Tuning a nanobody against a lipoprotein

The target is a lipoprotein, or possibly one domain of it: MAEPLSDEVTITLQALLTGAHPVSGALRAQMPYTRVTGRCGCGCVTVDLTVERNQVPPAPAHGNPAADAWYVVPEDAGVMVFTKDGYLSLLEIYSASSEPITNWPEPRFVER

The starting binder is a nanobody (VHH) of 112 residues: EVQLVESGGGLVQAGGSLRLSCVASGITLSRYYTAWYRQPPGNERDWVATIYRDRPYYADSVKGRFTVSRDNAKNTLYLQMNSLEPEDTATYYCWDKRNGIWGQGTLVTVSS

The two are predicted to dock like this:
Amino acid sequence: MAEPLSDEVTITLQALLTGAHPVSGALRAQMPYTRVTGRCGCGCVTVDLTVERNQVPPAPAHGNPAADAWYVVPEDAGVMVFTKDGYLSLLEIYSASSEPITNWPEPRFVER
Amino acid sequence: EVQLVESGGGLVQAGGSLRLSCVASGITLSRYYTAWYRQPPGNERDWVATIYRDRPYYADSVKGRFTVSRDNAKNTLYLQMNSLEPEDTATYYCWDKRNGIWGQGTLVTVSS
């Protein structure tokens, strides 16, 4: 069942999609039409995203991940947003450790 | 020292195939995302493909023709390029986001 974006996912996406770049702006505009449609089976906070594509245009051509950042606190970890066909599709977090990351880092620790 | 070394480029007829390799040292490719970019003559570098974990992502211009893959035992990233077109002519680069490192590139020339 599709779920709305949690506050933590919303804040994380906003931090990754900052600025005036046309791609970031287009992806931010998709957020009201985006739902969480899957979760990692490993227990981490990674989420699959689905956009109601008939409600908002795709972002202009861009690479994947569409945005990414690093955290060094509490440990070295990467957070990334991916798109499919110009629409938000995955918000991923990973670390060098074998343990799943069960909480999104605070936005002030996101370094682009 | 982190190093990425591309190989496998050359001259090929339109419709032909090539496989590019990027051998990494100083990093473990399976723990980070790495990407293929290309720089056509006289143009800026364009994103081609990314593989992260087991999830490949492609630019629209190469979907269905190119396949990115990784051999973890050899710490090597591959780009299989089929149905090559003259517009695919470029120097192809492997890129590691985490360390900000590019390879030296391998030239692919596709003749009509």

The target site combines strand residues D68, W70, V79, M80, F82, L90, E92 and Y94 with loop residues H62, G63, N64 and P65. Numbering runs sequentially along each chain and follows no antibody scheme.

All structures and binding effects here are predicted by computation, and none is measured. Each candidate is made from the best design so far, called the template, and compared with it. The first template is the starting nanobody, which cannot be placed reliably on the target.

Q: Binder R31, Y57 and K97 sit in the binding loops CDR1, CDR2 and CDR3 respectively, with no contacts yet defined. If R31G/Y57P/K97R were built, would it beat the template at binding?

A: Probably not; it is predicted to fall short. Its placement is also uncertain, so contacts cannot explain the loss.

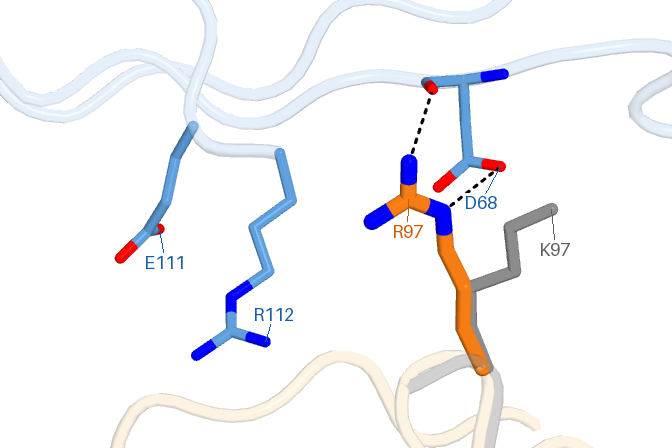
K97R near target D68, E111 and R112, with the old binder laid onto the new pose, the old side chain gray, the new one orange and target residues blue. Here and below, any dashes link polar atoms that lie close in one sampled model; the discussion ignores those that don't recur across predictions.

Q: T34M/Y57D/N99H also alters one residue per CDR, none with an established partner. What is the predicted binding outcome?

A: A reduction. No dependable binding mode emerges, and the three changes cannot be judged separately.

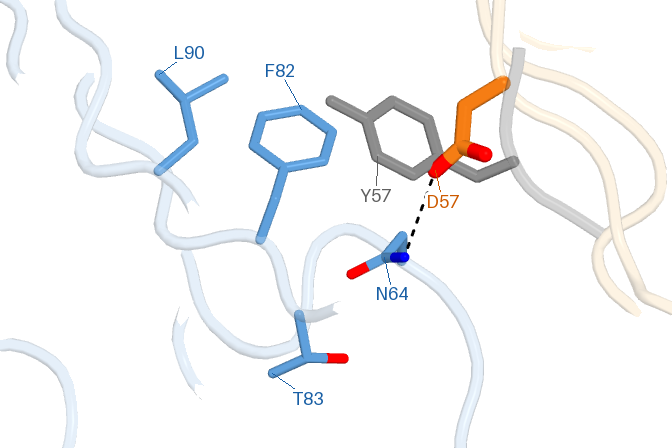
Y57D beside target N64, F82, T83 and L90.

Q: K97N replaces the CDR3 lysine, whose contacts are unknown, with a shorter, neutral residue. Is it expected to compromise binding?

A: No, it greatly strengthens predicted binding, and this candidate becomes the template. The nanobody now docks convincingly, with N97 making a backbone hydrogen bond to target W70 and another hydrogen bond to target Y94. A long, charged side chain may fit poorly beside these rings.

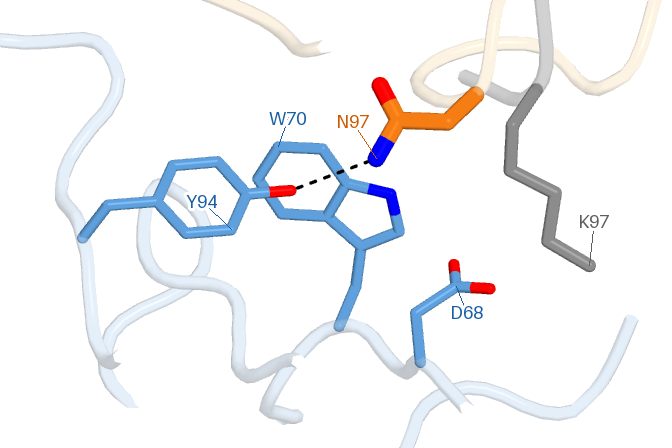
K97N with target D68, W70 and Y94.

Q: Binder Y32 in CDR1 rests against target W70 and A96. Is the modelled effect of Y32F on affinity positive, negative or null?

A: Negative. F32 keeps both contacts and adds target Y94, but the salt bridge between binder R55 and target E92 disappears. Removing the hydroxyl may shift how the binder sits.

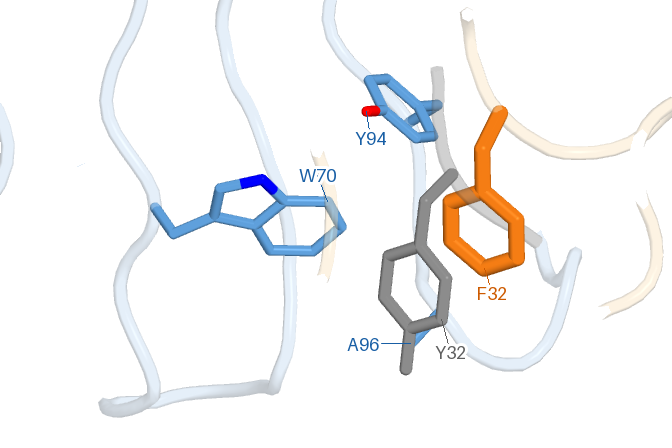
Y32F against target W70, Y94 and A96.

Q: Binder Y33 in CDR1 touches target P65, D68 and M80 and hydrogen-bonds to that aspartate. T50 in CDR2 bonds to the backbone of target N64, and N97 to target W70 and Y94. True or false: Y33Q/T50D/N97I would cost some binding?

A: True, predicted binding falls steeply, and the binder no longer settles in a clear position. Disturbing several hydrogen bonds at once is a plausible cause, though no single change can be blamed.

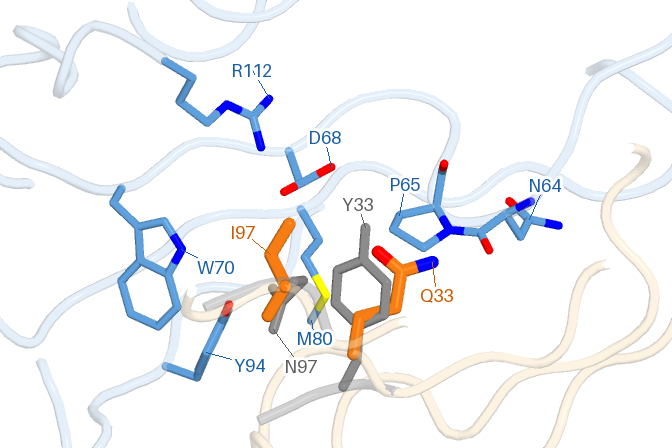
Y33Q and N97I, laid onto the earlier design's pose, near target P65, D68, W70, M80 and Y94.

Q: Y33W enlarges the CDR1 ring that meets target P65, D68 and M80. Is it an upgrade over the template?

A: No, it is a predicted downgrade. W33 retains those neighbours and reaches target Y94, but loses the hydrogen bond to target D68. The tyrosine hydroxyl seems to be worth more than extra surface.

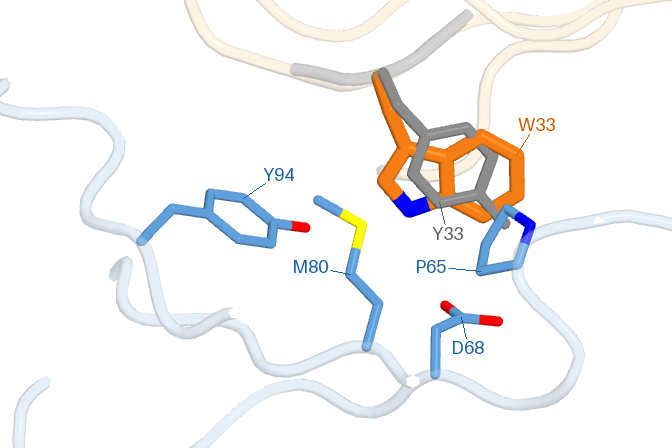
Y33W among target P65, D68, M80 and Y94.

Q: Binder L29 in CDR1 and G100 in CDR3 make no lasting target contact, while Y32 lies against target W70 and A96. Would L29F/Y32F/G100K, once built, outbind the template?

A: Probably not; they are predicted to be about even, so the template stays. F29 remains unengaged, F32 meets target W70 and Y94, and K100 only grazes target D68. The accompanying changes may offset the cost of Y32F alone.

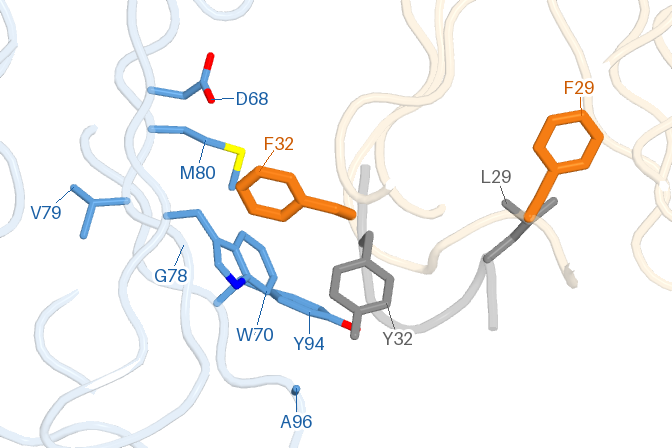
Y32F and L29F, with target residues including W70, M80, Y94 and A96.

Q: Binder Y57 in CDR2 leans on target N64 and F82. What does Y57L do to computed binding?

A: It lowers it. Leucine touches the same pair, but binder R55 loses its salt bridge to target E92. The local contacts alone do not explain the drop.

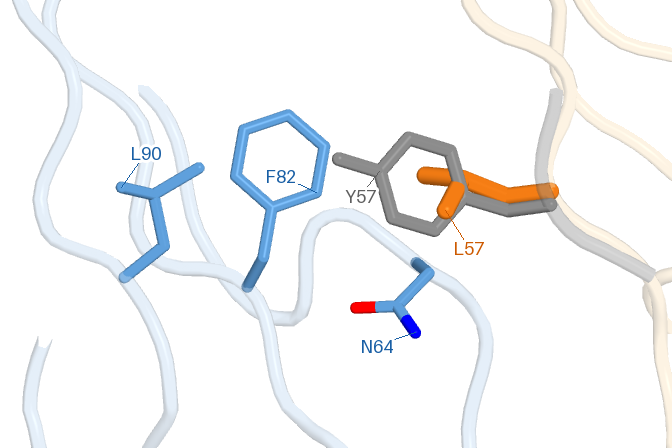
Y57L next to target N64, F82 and L90.

Q: Y57N swaps that same tyrosine, lying on target N64 and F82, for a small polar residue. Does it compromise binding?

A: Yes, predicted binding suffers severely, and no reliable docking remains. Since leucine costs less, target F82 probably favors a sizeable nonpolar partner.

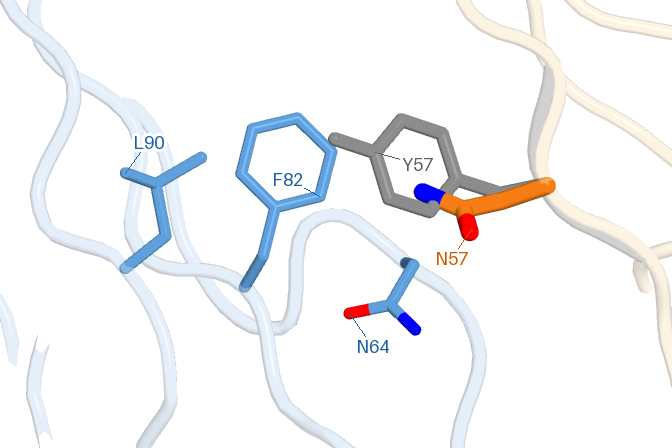
Y57N, laid onto the earlier design's pose, by target N64, F82 and L90.

Q: Binder R98 in CDR3 lies against target W70. Is the predicted effect of R98L on affinity positive, negative or null?

A: Negative. Leucine still touches the tryptophan, but the bridge from binder R55 to target E92 is gone. Arginine's flat, positive tip can interact favorably with an aromatic ring, which may be what leucine lacks.

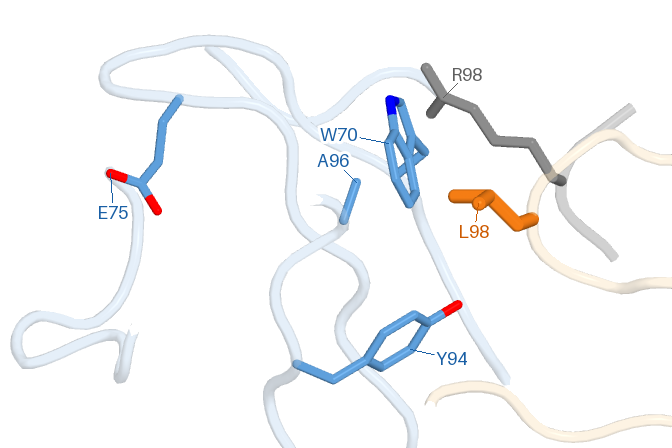
R98L with target W70, E75, Y94 and A96.

Q: R98G removes the same side chain from target W70 altogether. True or false: the binder would give up some binding?

A: True, modelled binding declines. G98 has no persistent partner, binder Y33 stops packing against target D68, and binder R55 parts from target E92. A new salt bridge between binder K63 and target D85 apparently fails to compensate.

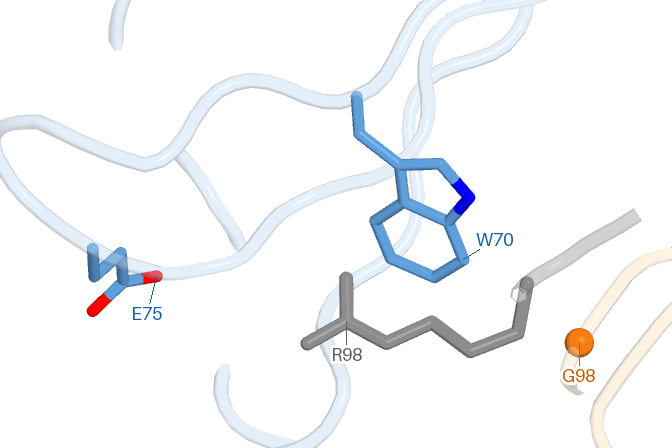
R98G near target W70 and E75.

Q: R98V trades the arginine on target W70 for a short, branched residue. Is that a step up for binding?

A: No, it is a large predicted step down, leaving the binding mode unresolved. Lost contact cannot be the whole story, because glycine costs less. Valine's branching next to the backbone may distort CDR3.

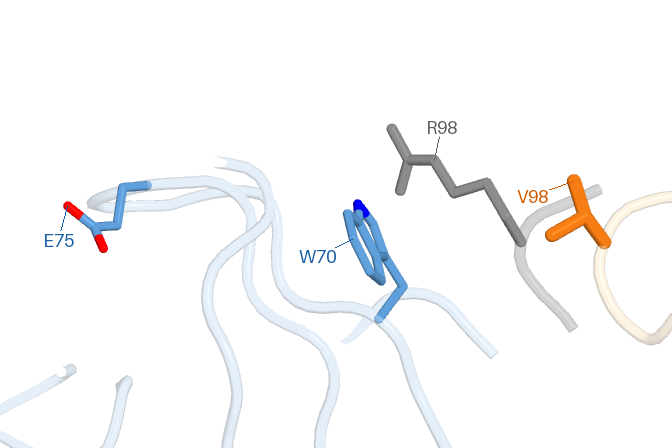
R98V alongside target W70 and E75.

Q: Binder Y52 in CDR2 contacts target M80, E92 and Y94 and hydrogen-bonds to that glutamate. Y32 meets target W70 and A96, and Y57 meets target N64 and F82. Assuming Y32T/Y52K/Y57F were made, would it beat the template?

A: Probably not; it is predicted to fall far short, with no trustworthy placement. Removing two interface rings may be responsible, but the changes are not tested separately.

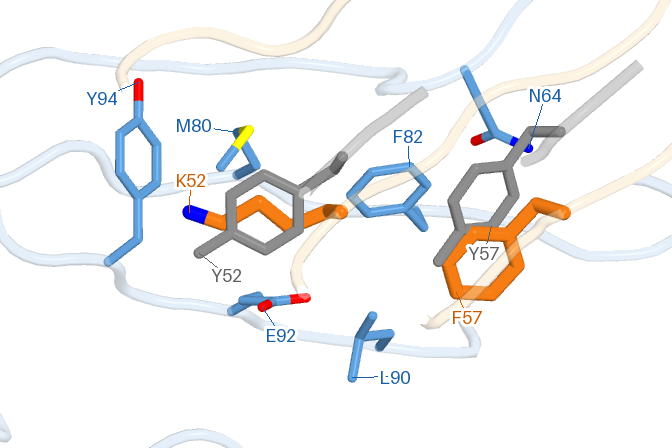
Y52K and Y57F with target N64, M80, F82, E92 and Y94.

Q: Binder Y32 touches target W70 and A96, N97 hydrogen-bonds to target W70 and Y94, and G100 has no regular partner. What is the binding outcome of Y32F/N97G/G100K?

A: A large predicted improvement, and all three changes enter the template. F32 nestles against target W70, M80 and Y94, G97 just brushes target D68, and K100 forms a salt bridge with that aspartate. Binder Y33 lets go of target M80.

Y32F and G100K bring no gain alongside L29F, so glycine at 97 may supply the room or flexibility they need. That is an inference, and the credit belongs to the combination.

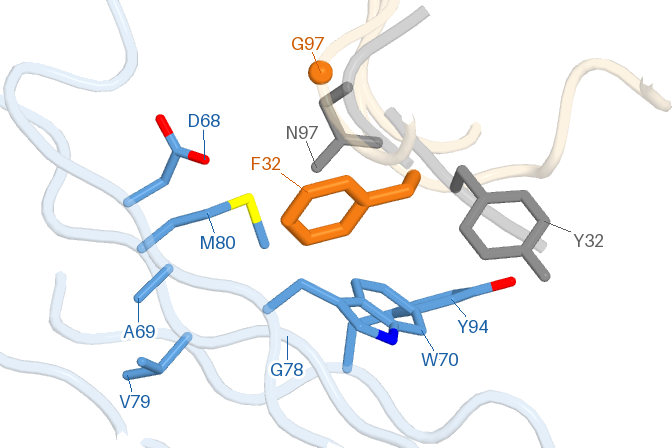
Y32F and N97G amid target D68, W70, M80 and Y94.

Q: Binder T50 touches target N64 and bonds to its backbone, Y57 contacts target N64 and F82, and R98 rests on target W70. Would T50S/Y57H/R98G weaken binding?

A: Yes, the predicted loss is large, and the complex becomes uncertain. R98G is harmful alone in the previous template, but here any of the three may contribute.

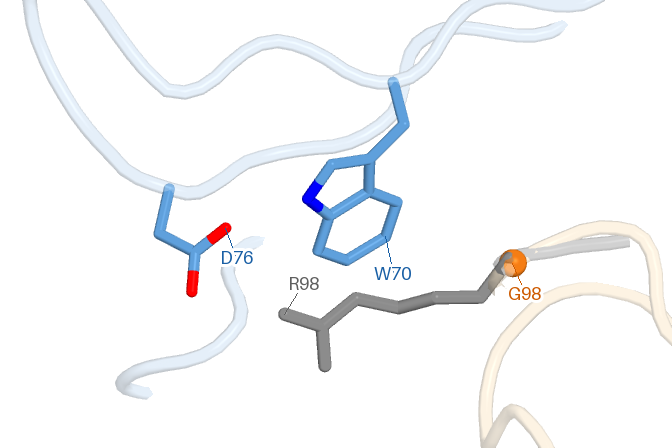
R98G, laid onto the earlier design's pose, near target W70 and D76.

Q: Binder Y57 still lies against target N64 and F82. In this template, is the computed effect of Y57L on affinity positive, negative or null?

A: Essentially null, and the tyrosine stays. Leucine keeps both contacts. Binder R55 again loses target E92, but binder R98 gains a salt bridge to target E111. That bridge, or a firmer interface overall, may absorb the earlier cost.

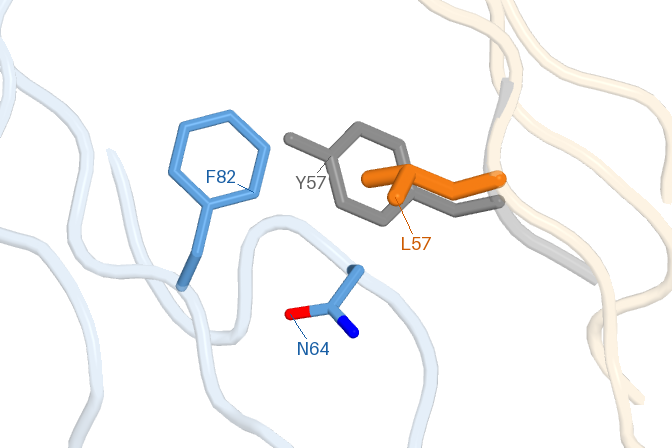
Y57L facing target N64 and F82.

Q: Binder F32 in CDR1 sits among target W70, M80 and Y94. True or false: F32L would sacrifice some binding?

A: True, and the expected loss is large. L32 touches target W70, G78 and M80 but no longer target Y94. This patch appears to need a broad ring, with hydrophobicity alone being insufficient.

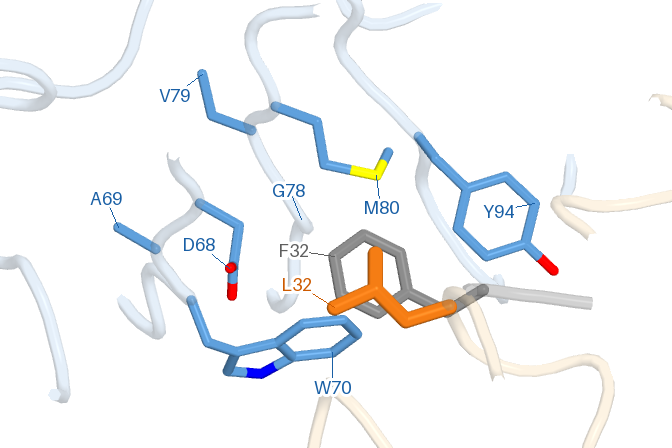
F32L with target W70, G78, M80 and Y94.

Q: Binder Y52 in CDR2 presses against target M80, F82, E92 and Y94 and hydrogen-bonds to the glutamate. Is Y52H an upgrade for binding?

A: No, it is a predicted sideways move and is not carried forward. H52 still contacts target M80, F82 and Y94 and hydrogen-bonds to target E92. A smaller ring that can donate a hydrogen bond seems to do much the same job.

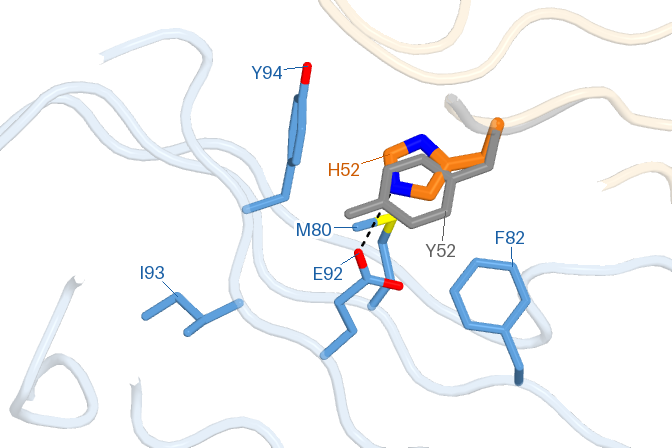
Y52H beside target M80, F82, E92 and Y94.

The best design overall is the Y32F/N97G/G100K candidate. It differs from the start by Y32F/K97G/G100K, has a confidently modelled interface, and is predicted to bind far better.

Its sequence is: EVQLVESGGGLVQAGGSLRLSCVASGITLSRFYTAWYRQPPGNERDWVATIYRDRPYYADSVKGRFTVSRDNAKNTLYLQMNSLEPEDTATYYCWDGRNKIWGQGTLVTVSS

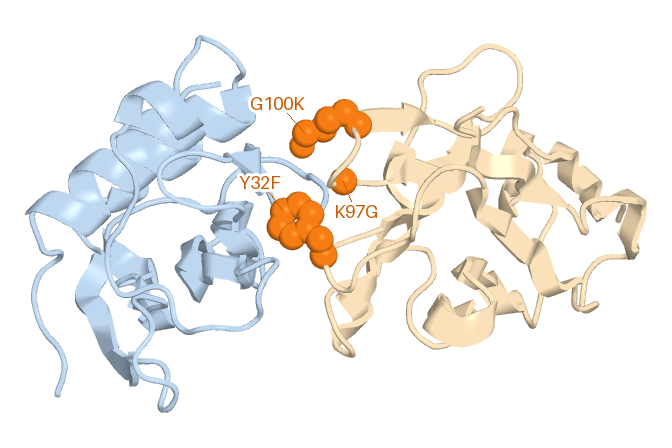
The whole final complex, with the target pale blue, the binder pale orange and the side chains that differ from the start as orange spheres.

Against this target, the predictions favor rings over the nonpolar strand surface. Binder position 32 does best with phenylalanine against target W70, M80 and Y94, when accompanied by glycine at 97 and lysine at 100. Position 33 prefers tyrosine, which hydrogen-bonds to target D68. Position 52 accepts tyrosine or histidine, both bonding to target E92. Position 57 suits nonpolar bulk against target F82, with tyrosine more dependable than leucine.

Around that core, the favored design pairs binder K100 with target D68, pairs binder R53 and R55 with target E92, and lays binder R98 on target W70. Binder T50 and framework residue W47 hold the target loop around N64.

The predictions argue against the original lysine at binder position 97, leucine at 32, tryptophan at 33 and asparagine at 57. They also disfavor exchanging R98 for leucine, glycine or especially valine.